Minibinder design against a DUF4258 domain-containing protein from Halobacteriovoraceae

Target sequence: MGKPIRPTKKTDRELFRLINKMLSNGEYFFKRHAKSRQKDRAIRDLEVLDILEGKRNRNRHRNKRKDKYEIGNEDWNYCIEGNNLDKKKMRIIISFENGMIPIITVMWIE

Starting binder sequence: MSKEIDKMIEILKQLKKNTENMGEQAKEFKKFVKEGKKSGKVDEEFKEQAKKMIEILEQNLEKKKKILEELKSLV

This is the structural model for those sequences.
């Protein structure tokens, strides 16, 4: 049996288009680790979703240096960064799994 | 047979995640409305934000309906 071939990383255009489509379809969930970080850091679900959606001047962008593939996963982990309404910078790690976007972890960056 | 059960389990996990989304969003919306009541500031900005929160709930509701239809198709 050969080693699993890792999937092709999404381009920026494909990534953001898919994020917007799937968010509007309710095709996401917060993993337990992300919920733990939200509690510890006082980060709200709606702040995270607002940044991922990327409307209204949130400075949504991808940090490609944080792209990470773990063997066995359906897709890569992608790093999205942006600002909340108070212009605090946030880093959000997501992937794609079974037609959903798992939101894997969230953190403030300064 | 085992495949159908495994599929039902996966669908039920999706339903749980969807329900958690809506629960948290409703909680955040309730807090937002309470803050507006306390401040007395029910202006166009408040209404626009409320409309956005409702839209997010509606998106999850539509997803939940699809999840339930998929579950129904297995029985």
């Amino acid at each position: 049996m050969g080693k699993p071939i890792r999937p092709t990383k999404k381009t920026d255009r494909e990534l953001f288009r898919l994020i917007n489509k799937m968010l509007s379809n309710g095709e996401y969930f917060f993993k337990r680790h992300a919920k733990s970080r939200q509690k510890d850091r006082a980060i709200r679900d709606l702040e995270v979703l607002d940044i991922l959606e990327g409307k209204r001047n949130r400075n949504r962008h991808r940090n490609k240096r944080k792209d990470k593939y773990e063997i066995g996963n359906e897709d890569w982990n992608y790093c999205i960064e942006g600002n909340n309404l108070d212009k605090k910078k946030m880093r959000i790690i997501i992937s794609f799994e079974n037609g959903m976007i798992p939101i894997i972890t969230v953190m403030w960056i300064e | 047979m085992s495949k159908e059960i495994d599929k039902m389990i996966e669908i039920l996990k999706q339903l749980k995640k969807n329900t958690e989304n809506m629960g948290e969003q409703a909680k955040e919306f309730k807090k937002f409305v309470k803050e507006g009541k306390k401040s007395g500031k029910v202006d166009e900005e408040f209404k626009e934000q409320a409309k956005k929160m409702i839209e997010i709930l509606e998106q999850n509701l539509e997803k939940k309906k699809k999840i339930l239809e998929e579950l129904k198709s297995l029985v």

All structures and binding effects described here are computed, not measured.

Round 1. Gln25 to Arg replaces a side chain in the binder's first helix that hydrogen-bonds to target Tyr28. Following this substitution, the binder is predicted to bind less tightly than the starting design, which remains the reference. No reliable pose emerges, perhaps because arginine is too large for the space beside Tyr28.

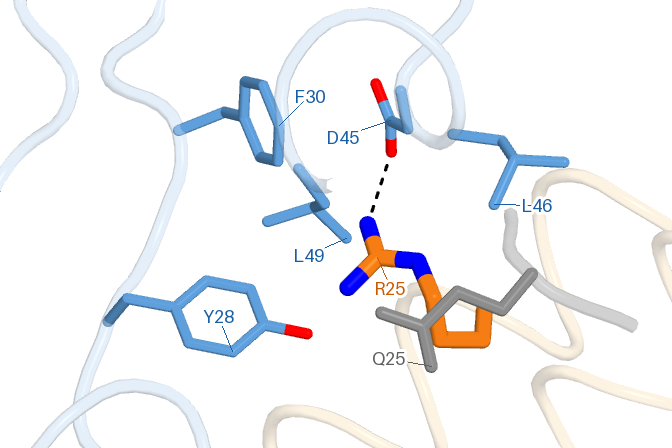
Gln25 to Arg near target Tyr28, Asp45 and Leu46, with the old side chain gray, the new one orange and target residues blue. These views use one predicted model apiece and draw its polar contacts as dashes; the discussion ignores those that don't recur across predictions.

Round 2. Gln25 to Tyr puts an aromatic ring in place of the same hydrogen-bonding amide. The binder shows a computed loss in affinity, and the reference stays. Its placement is again uncertain. Arginine and tyrosine share little but their size, which suggests crowding.

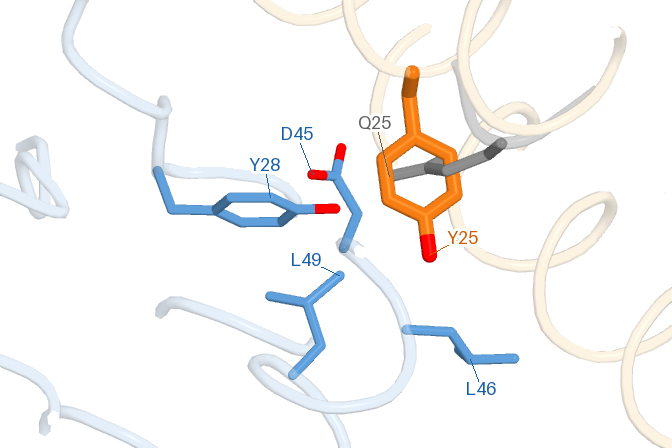
Gln25 to Tyr, with target Tyr28, Asp45, Leu46 and Leu49.

Round 3. Glu55 to Lys reverses a charge in the binder's second helix, at a position with no steady target contact. The predicted verdict is beneficial, and the variant becomes the reference. Lys55 has no steady partner either, though binder Lys52 no longer sits near the like-charged target Arg56. The added positive charge may suit nearby target acids, but direct contacts do not explain the gain.

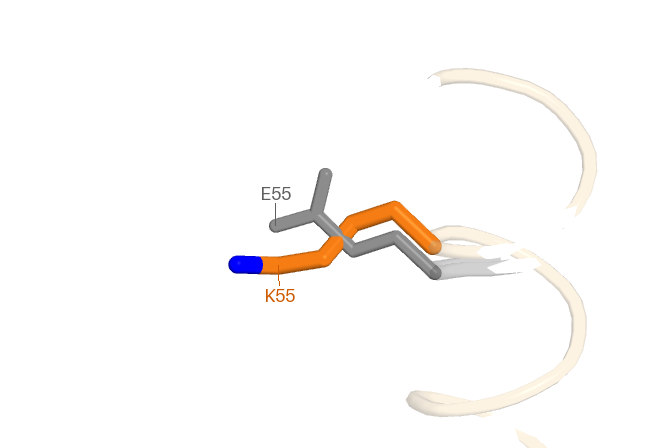
Glu55 to Lys, with no target residue close enough to draw.

Round 4. Lys63 to Gln removes the charge from a second-helix residue that lies against target Gly26 and Glu27 and forms a salt bridge with the latter. The binder is now expected to bind far less readily, and the substitution is dropped. The model finds no dependable pose. Glutamine can hydrogen-bond but cannot form an ion pair, so the lost bridge is the likely cost.

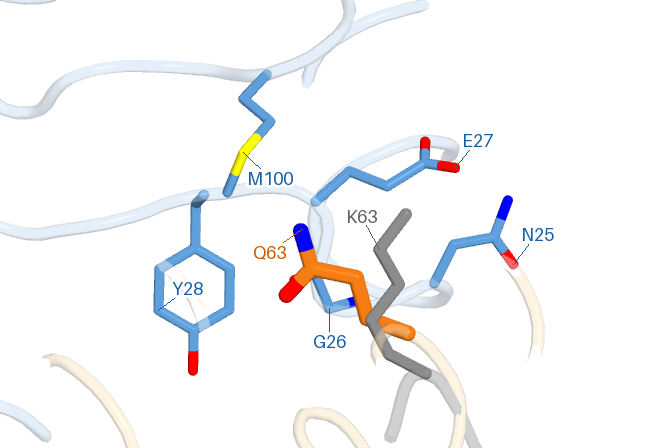
Lys63 to Gln, beside target Gly26, Glu27 and Tyr28.

Round 5. Lys17 to Glu alters a first-helix residue that rests on target Phe29. With this substitution, the complex is predicted to form far less readily, so the reference holds. The docking becomes uncertain. A carboxylate is probably a poor neighbor for the electron-rich face of an aromatic ring.

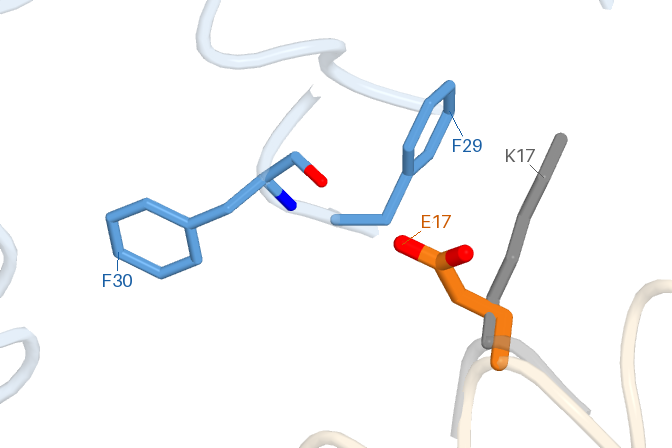
Lys17 to Glu, laid onto the earlier design's pose, with target Phe29 and Phe30.

Round 6. Asn21 to His, Ile56 to Val and Lys63 to Phe come together. Asn21 touches target Tyr28 and hydrogen-bonds to its backbone, Ile56 contacts target Leu46, and Lys63 pairs with target Glu27. The modelled complex binds far less tightly than the reference, and none is kept. There is no trustworthy pose. Losing Lys63 could be enough, given round 4, so the other substitutions cannot be judged.

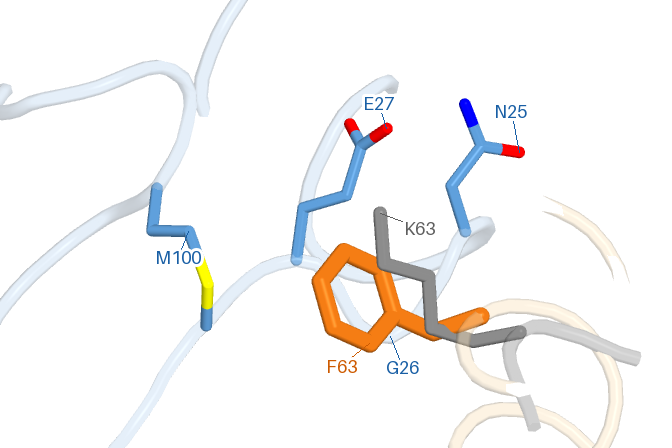
Lys63 to Phe, with target Asn25, Gly26, Glu27 and Met100.

Round 7. Asn21 to Thr is paired with Glu28 to Arg. Asn21 holds the backbone of target Tyr28, while Glu28, in the first helix, lies along target Arg44, Asp45 and Leu46 and hydrogen-bonds to the backbone of the last two. Following these substitutions, the binder is predicted to bind far less tightly, and both are discarded. No clear pose results. Threonine may be too short to reach, and arginine cannot accept backbone hydrogen bonds as glutamate does; either could be responsible.

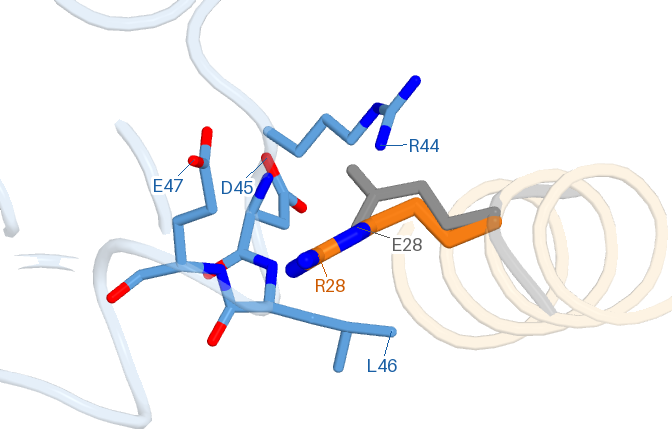
Glu28 to Arg, laid onto the earlier design's pose, with target Arg44, Asp45, Leu46 and Glu47.

Round 8. Met53 to Tyr changes a second-helix residue that sits against target Leu46. The binder shows a large predicted gain in affinity and becomes the reference. Tyr53 keeps that contact, and its broad ring may cover the leucine better. Elsewhere, binder Lys55 gains a salt bridge to target Glu53, Lys52 meets target Leu46, and Gln25 meets target Asp45. Binder Glu24 is no longer near the like-charged Asp45, and Glu28 stops packing against Leu46. The benefit may come from this wider settling.

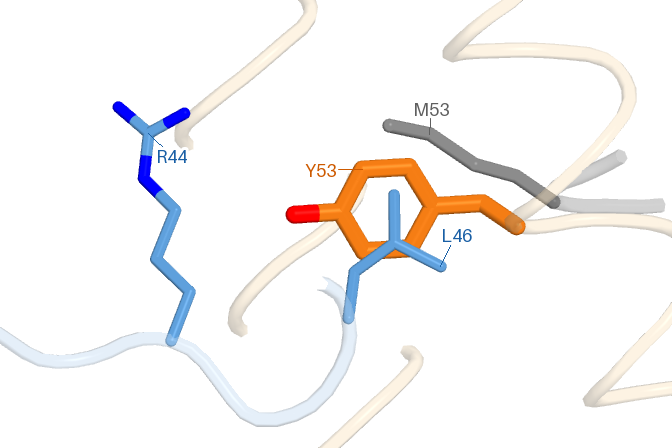
Met53 to Tyr, with target Arg44 and Leu46.

Round 9. Lys63 to Glu reverses the charge that pairs with target Glu27. The computed verdict is strongly detrimental, and Lys63 stays. The binder has no settled placement, plausibly because an attraction has become a repulsion, although round 4 suggests that losing the positive charge is damaging enough.

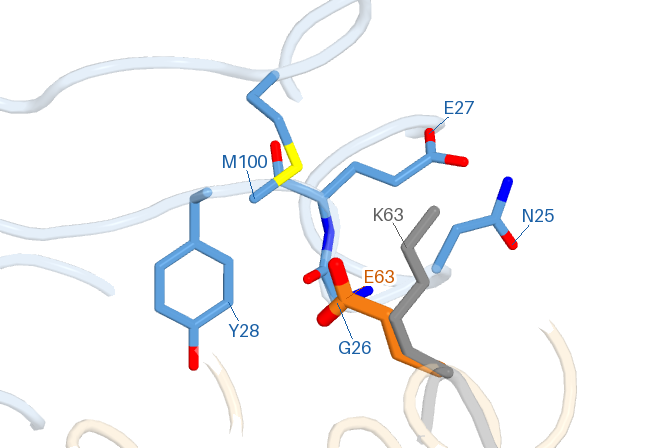
Lys63 to Glu, laid onto the earlier design's pose, near target Gly26 and Glu27.

Round 10. Lys17 to His revisits the residue resting on target Phe29. The binder is now predicted to bind more readily and takes over as the reference. His17 touches the same phenylalanine. Its small ring may fit there better than a flexible lysine, without the negative charge that glutamate brings.

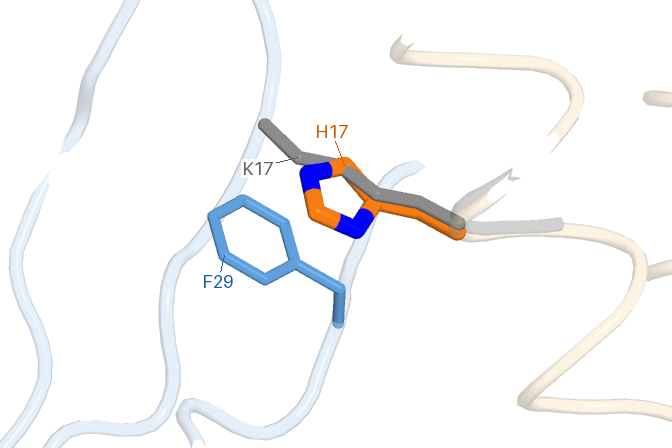
Lys17 to His, with target Phe29.

Round 11. Lys3 to Glu, Gln25 to Leu and Gln49 to Ile are combined. Lys3 has no steady target contact, Gln25 hydrogen-bonds to target Tyr28 and touches Asp45, and Gln49, in the second helix, lies against target Leu85. With these substitutions, the complex is expected to form more readily, and all carry forward. Glu3 remains without a partner, Leu25 only grazes Tyr28 and Asp45, and binder Ile56 loses touch with target Leu46. Ile49 offers Leu85 a hydrophobic neighbor, a plausible but unisolated benefit. The hydrogen bond at position 25 appears dispensable, consistent with bulk being the earlier problem.

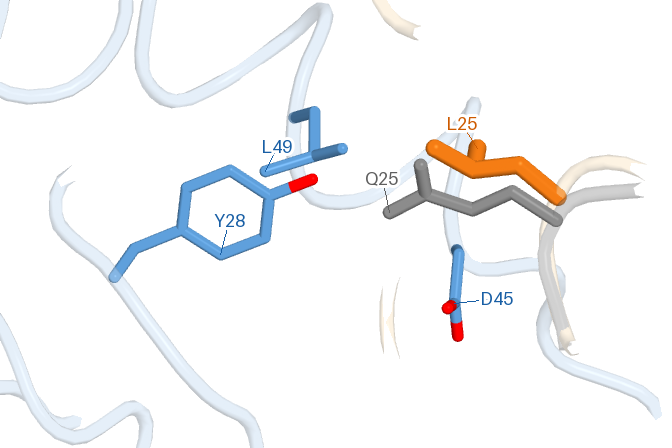
Gln25 to Leu, with target Tyr28, Asp45 and Leu49.

Round 12. His17 to Phe, Glu24 to Lys and Glu28 to Tyr all alter the first helix. His17 touches target Phe29, Glu24 forms a salt bridge with target Lys35, and Glu28 hydrogen-bonds to the backbone of target Asp45 and Leu46. The modelled complex binds far less tightly than the reference, which is retained. No credible pose emerges. Lys24 could repel Lys35 and Tyr28 gives up the binder's carboxylate, but their effects cannot be separated here.

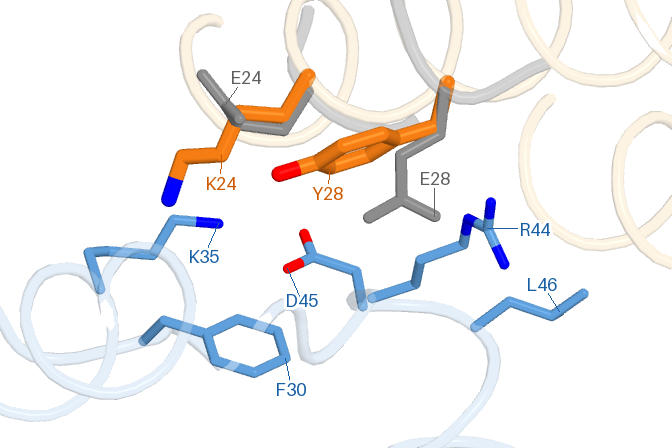
Glu28 to Tyr and Glu24 to Lys, laid onto the earlier design's pose, near target Lys35, Arg44, Asp45 and Leu46.

Round 13. Glu28 to Tyr is made alone, replacing the side chain that lies against target Arg44 and Asp45 and bonds to the backbone there. Following this substitution, the binder is predicted to bind far less tightly, so Glu28 stays. The pose is again unresolved. A bulky phenol probably cannot reproduce the carboxylate's hydrogen bonds, and this substitution could account for round 12 by itself.

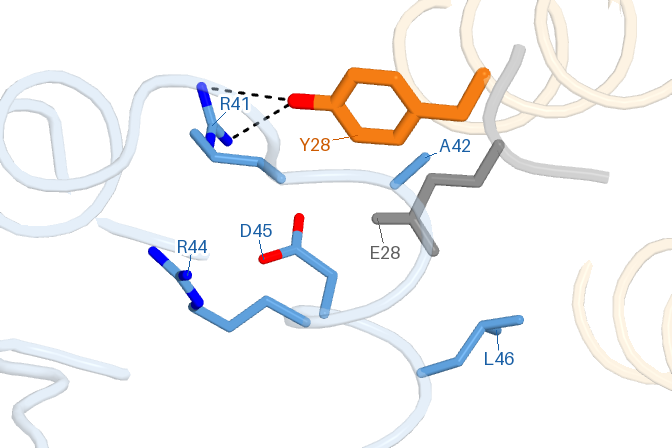
Glu28 to Tyr, near target Arg44, Asp45 and Leu46.

Round 14. Glu24 to Gln comes with Ile56 to Phe. Glu24 pairs with target Lys35, and Ile56 now contacts target Leu49. The binder shows a computed gain in affinity and becomes the reference. Phe56 spreads across target Leu46, Leu49 and Glu53, the neutral Gln24 rests on target Asp45, and binder Glu20 takes over the bridge to Lys35. Fuller hydrophobic coverage and less negative charge near Asp45 may both help; neither is tested alone.

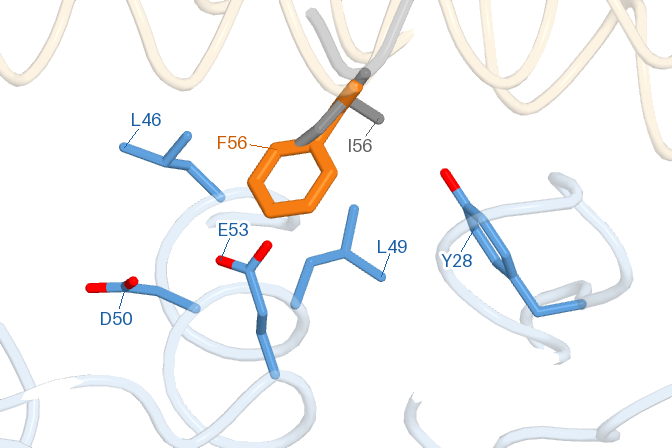
Ile56 to Phe, with target Tyr28, Leu46, Leu49, Asp50 and Glu53.

Round 15. Tyr53 to Glu, Asn60 to Ala and Lys63 to Tyr all alter the second helix, where the old residues respectively cover target Leu46, hydrogen-bond to target Tyr28 and pair with target Glu27. The predicted verdict is strongly detrimental, and the reference stands. Binder Glu53 still touches Leu46, Ala60 has no steady contact, and Tyr63 lies on target Gly26, Glu27 and Met100 without a salt bridge. Binder His17 reaches Met100, Gln24 shifts from target Asp45 to Lys35, and Glu20 loses its bridge. The new packing probably cannot offset the lost polar bonds and a charge placed against leucine.

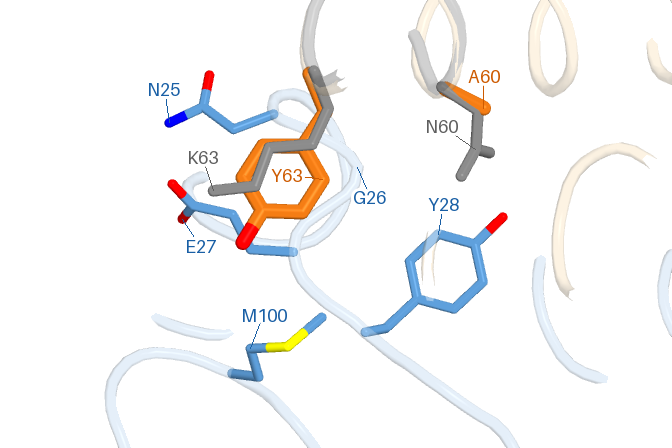
Lys63 to Tyr and Asn60 to Ala, near target Gly26, Glu27, Tyr28 and Met100.

Round 16. Gln14 to Lys changes a first-helix residue that only brushes target Asn98. The binder is expected to bind about as before, and the reference is unchanged. Lys14 skims target Asn98 and Met100, apparently too lightly to matter.

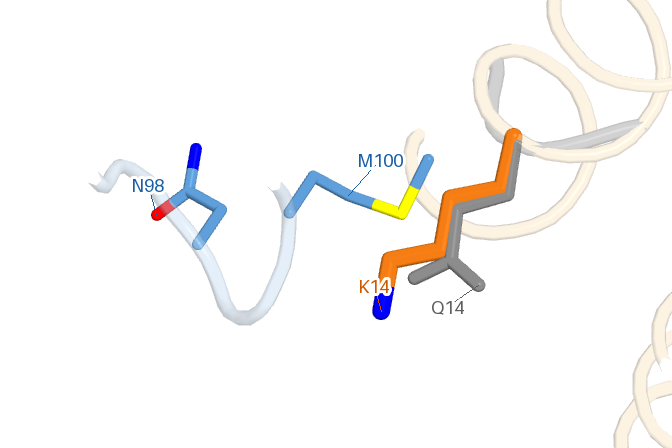
Gln14 to Lys, with target Asn98 and Met100.

The best design is the round 14 variant, predicted to bind far better than the start and with a confidently modelled interface. It carries Glu3, His17, Gln24, Leu25, Ile49, Tyr53, Lys55 and Phe56.

Final binder sequence: MSEEIDKMIEILKQLKHNTENMGQLAKEFKKFVKEGKKSGKVDEEFKEIAKKYIKFLEQNLEKKKKILEELKSLV

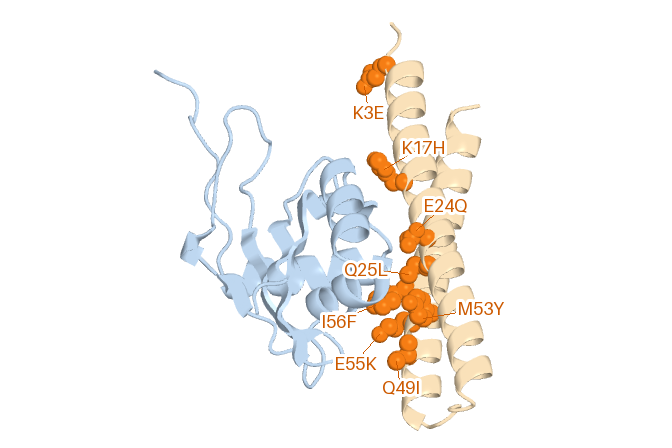
The final complex, with the target pale blue, the binder pale orange and side chains that differ from the start as orange spheres.

The predictions favor a binder with polar anchors around a hydrophobic center. The best-supported anchors are Lys63, paired with target Glu27, and Glu28, bonded to the backbone of target Asp45 and Leu46. Asn21 and Asn60 hydrogen-bond to target Tyr28 and seem worth keeping, though neither is changed alone. In the center, Tyr53 on target Leu46 gives the largest predicted gain, while Phe56 over target Leu46 and Leu49 and Ile49 on target Leu85 belong to favorable combinations. Histidine at position 17 suits target Phe29. Binder Lys52, Lys55 and Glu20 complement target Asp50, Glu53 and Lys35, respectively. The predictions disfavor neutralizing or reversing Lys63, replacing Glu28 with tyrosine, placing glutamate at position 17, and putting a side chain as large as arginine or tyrosine at position 25.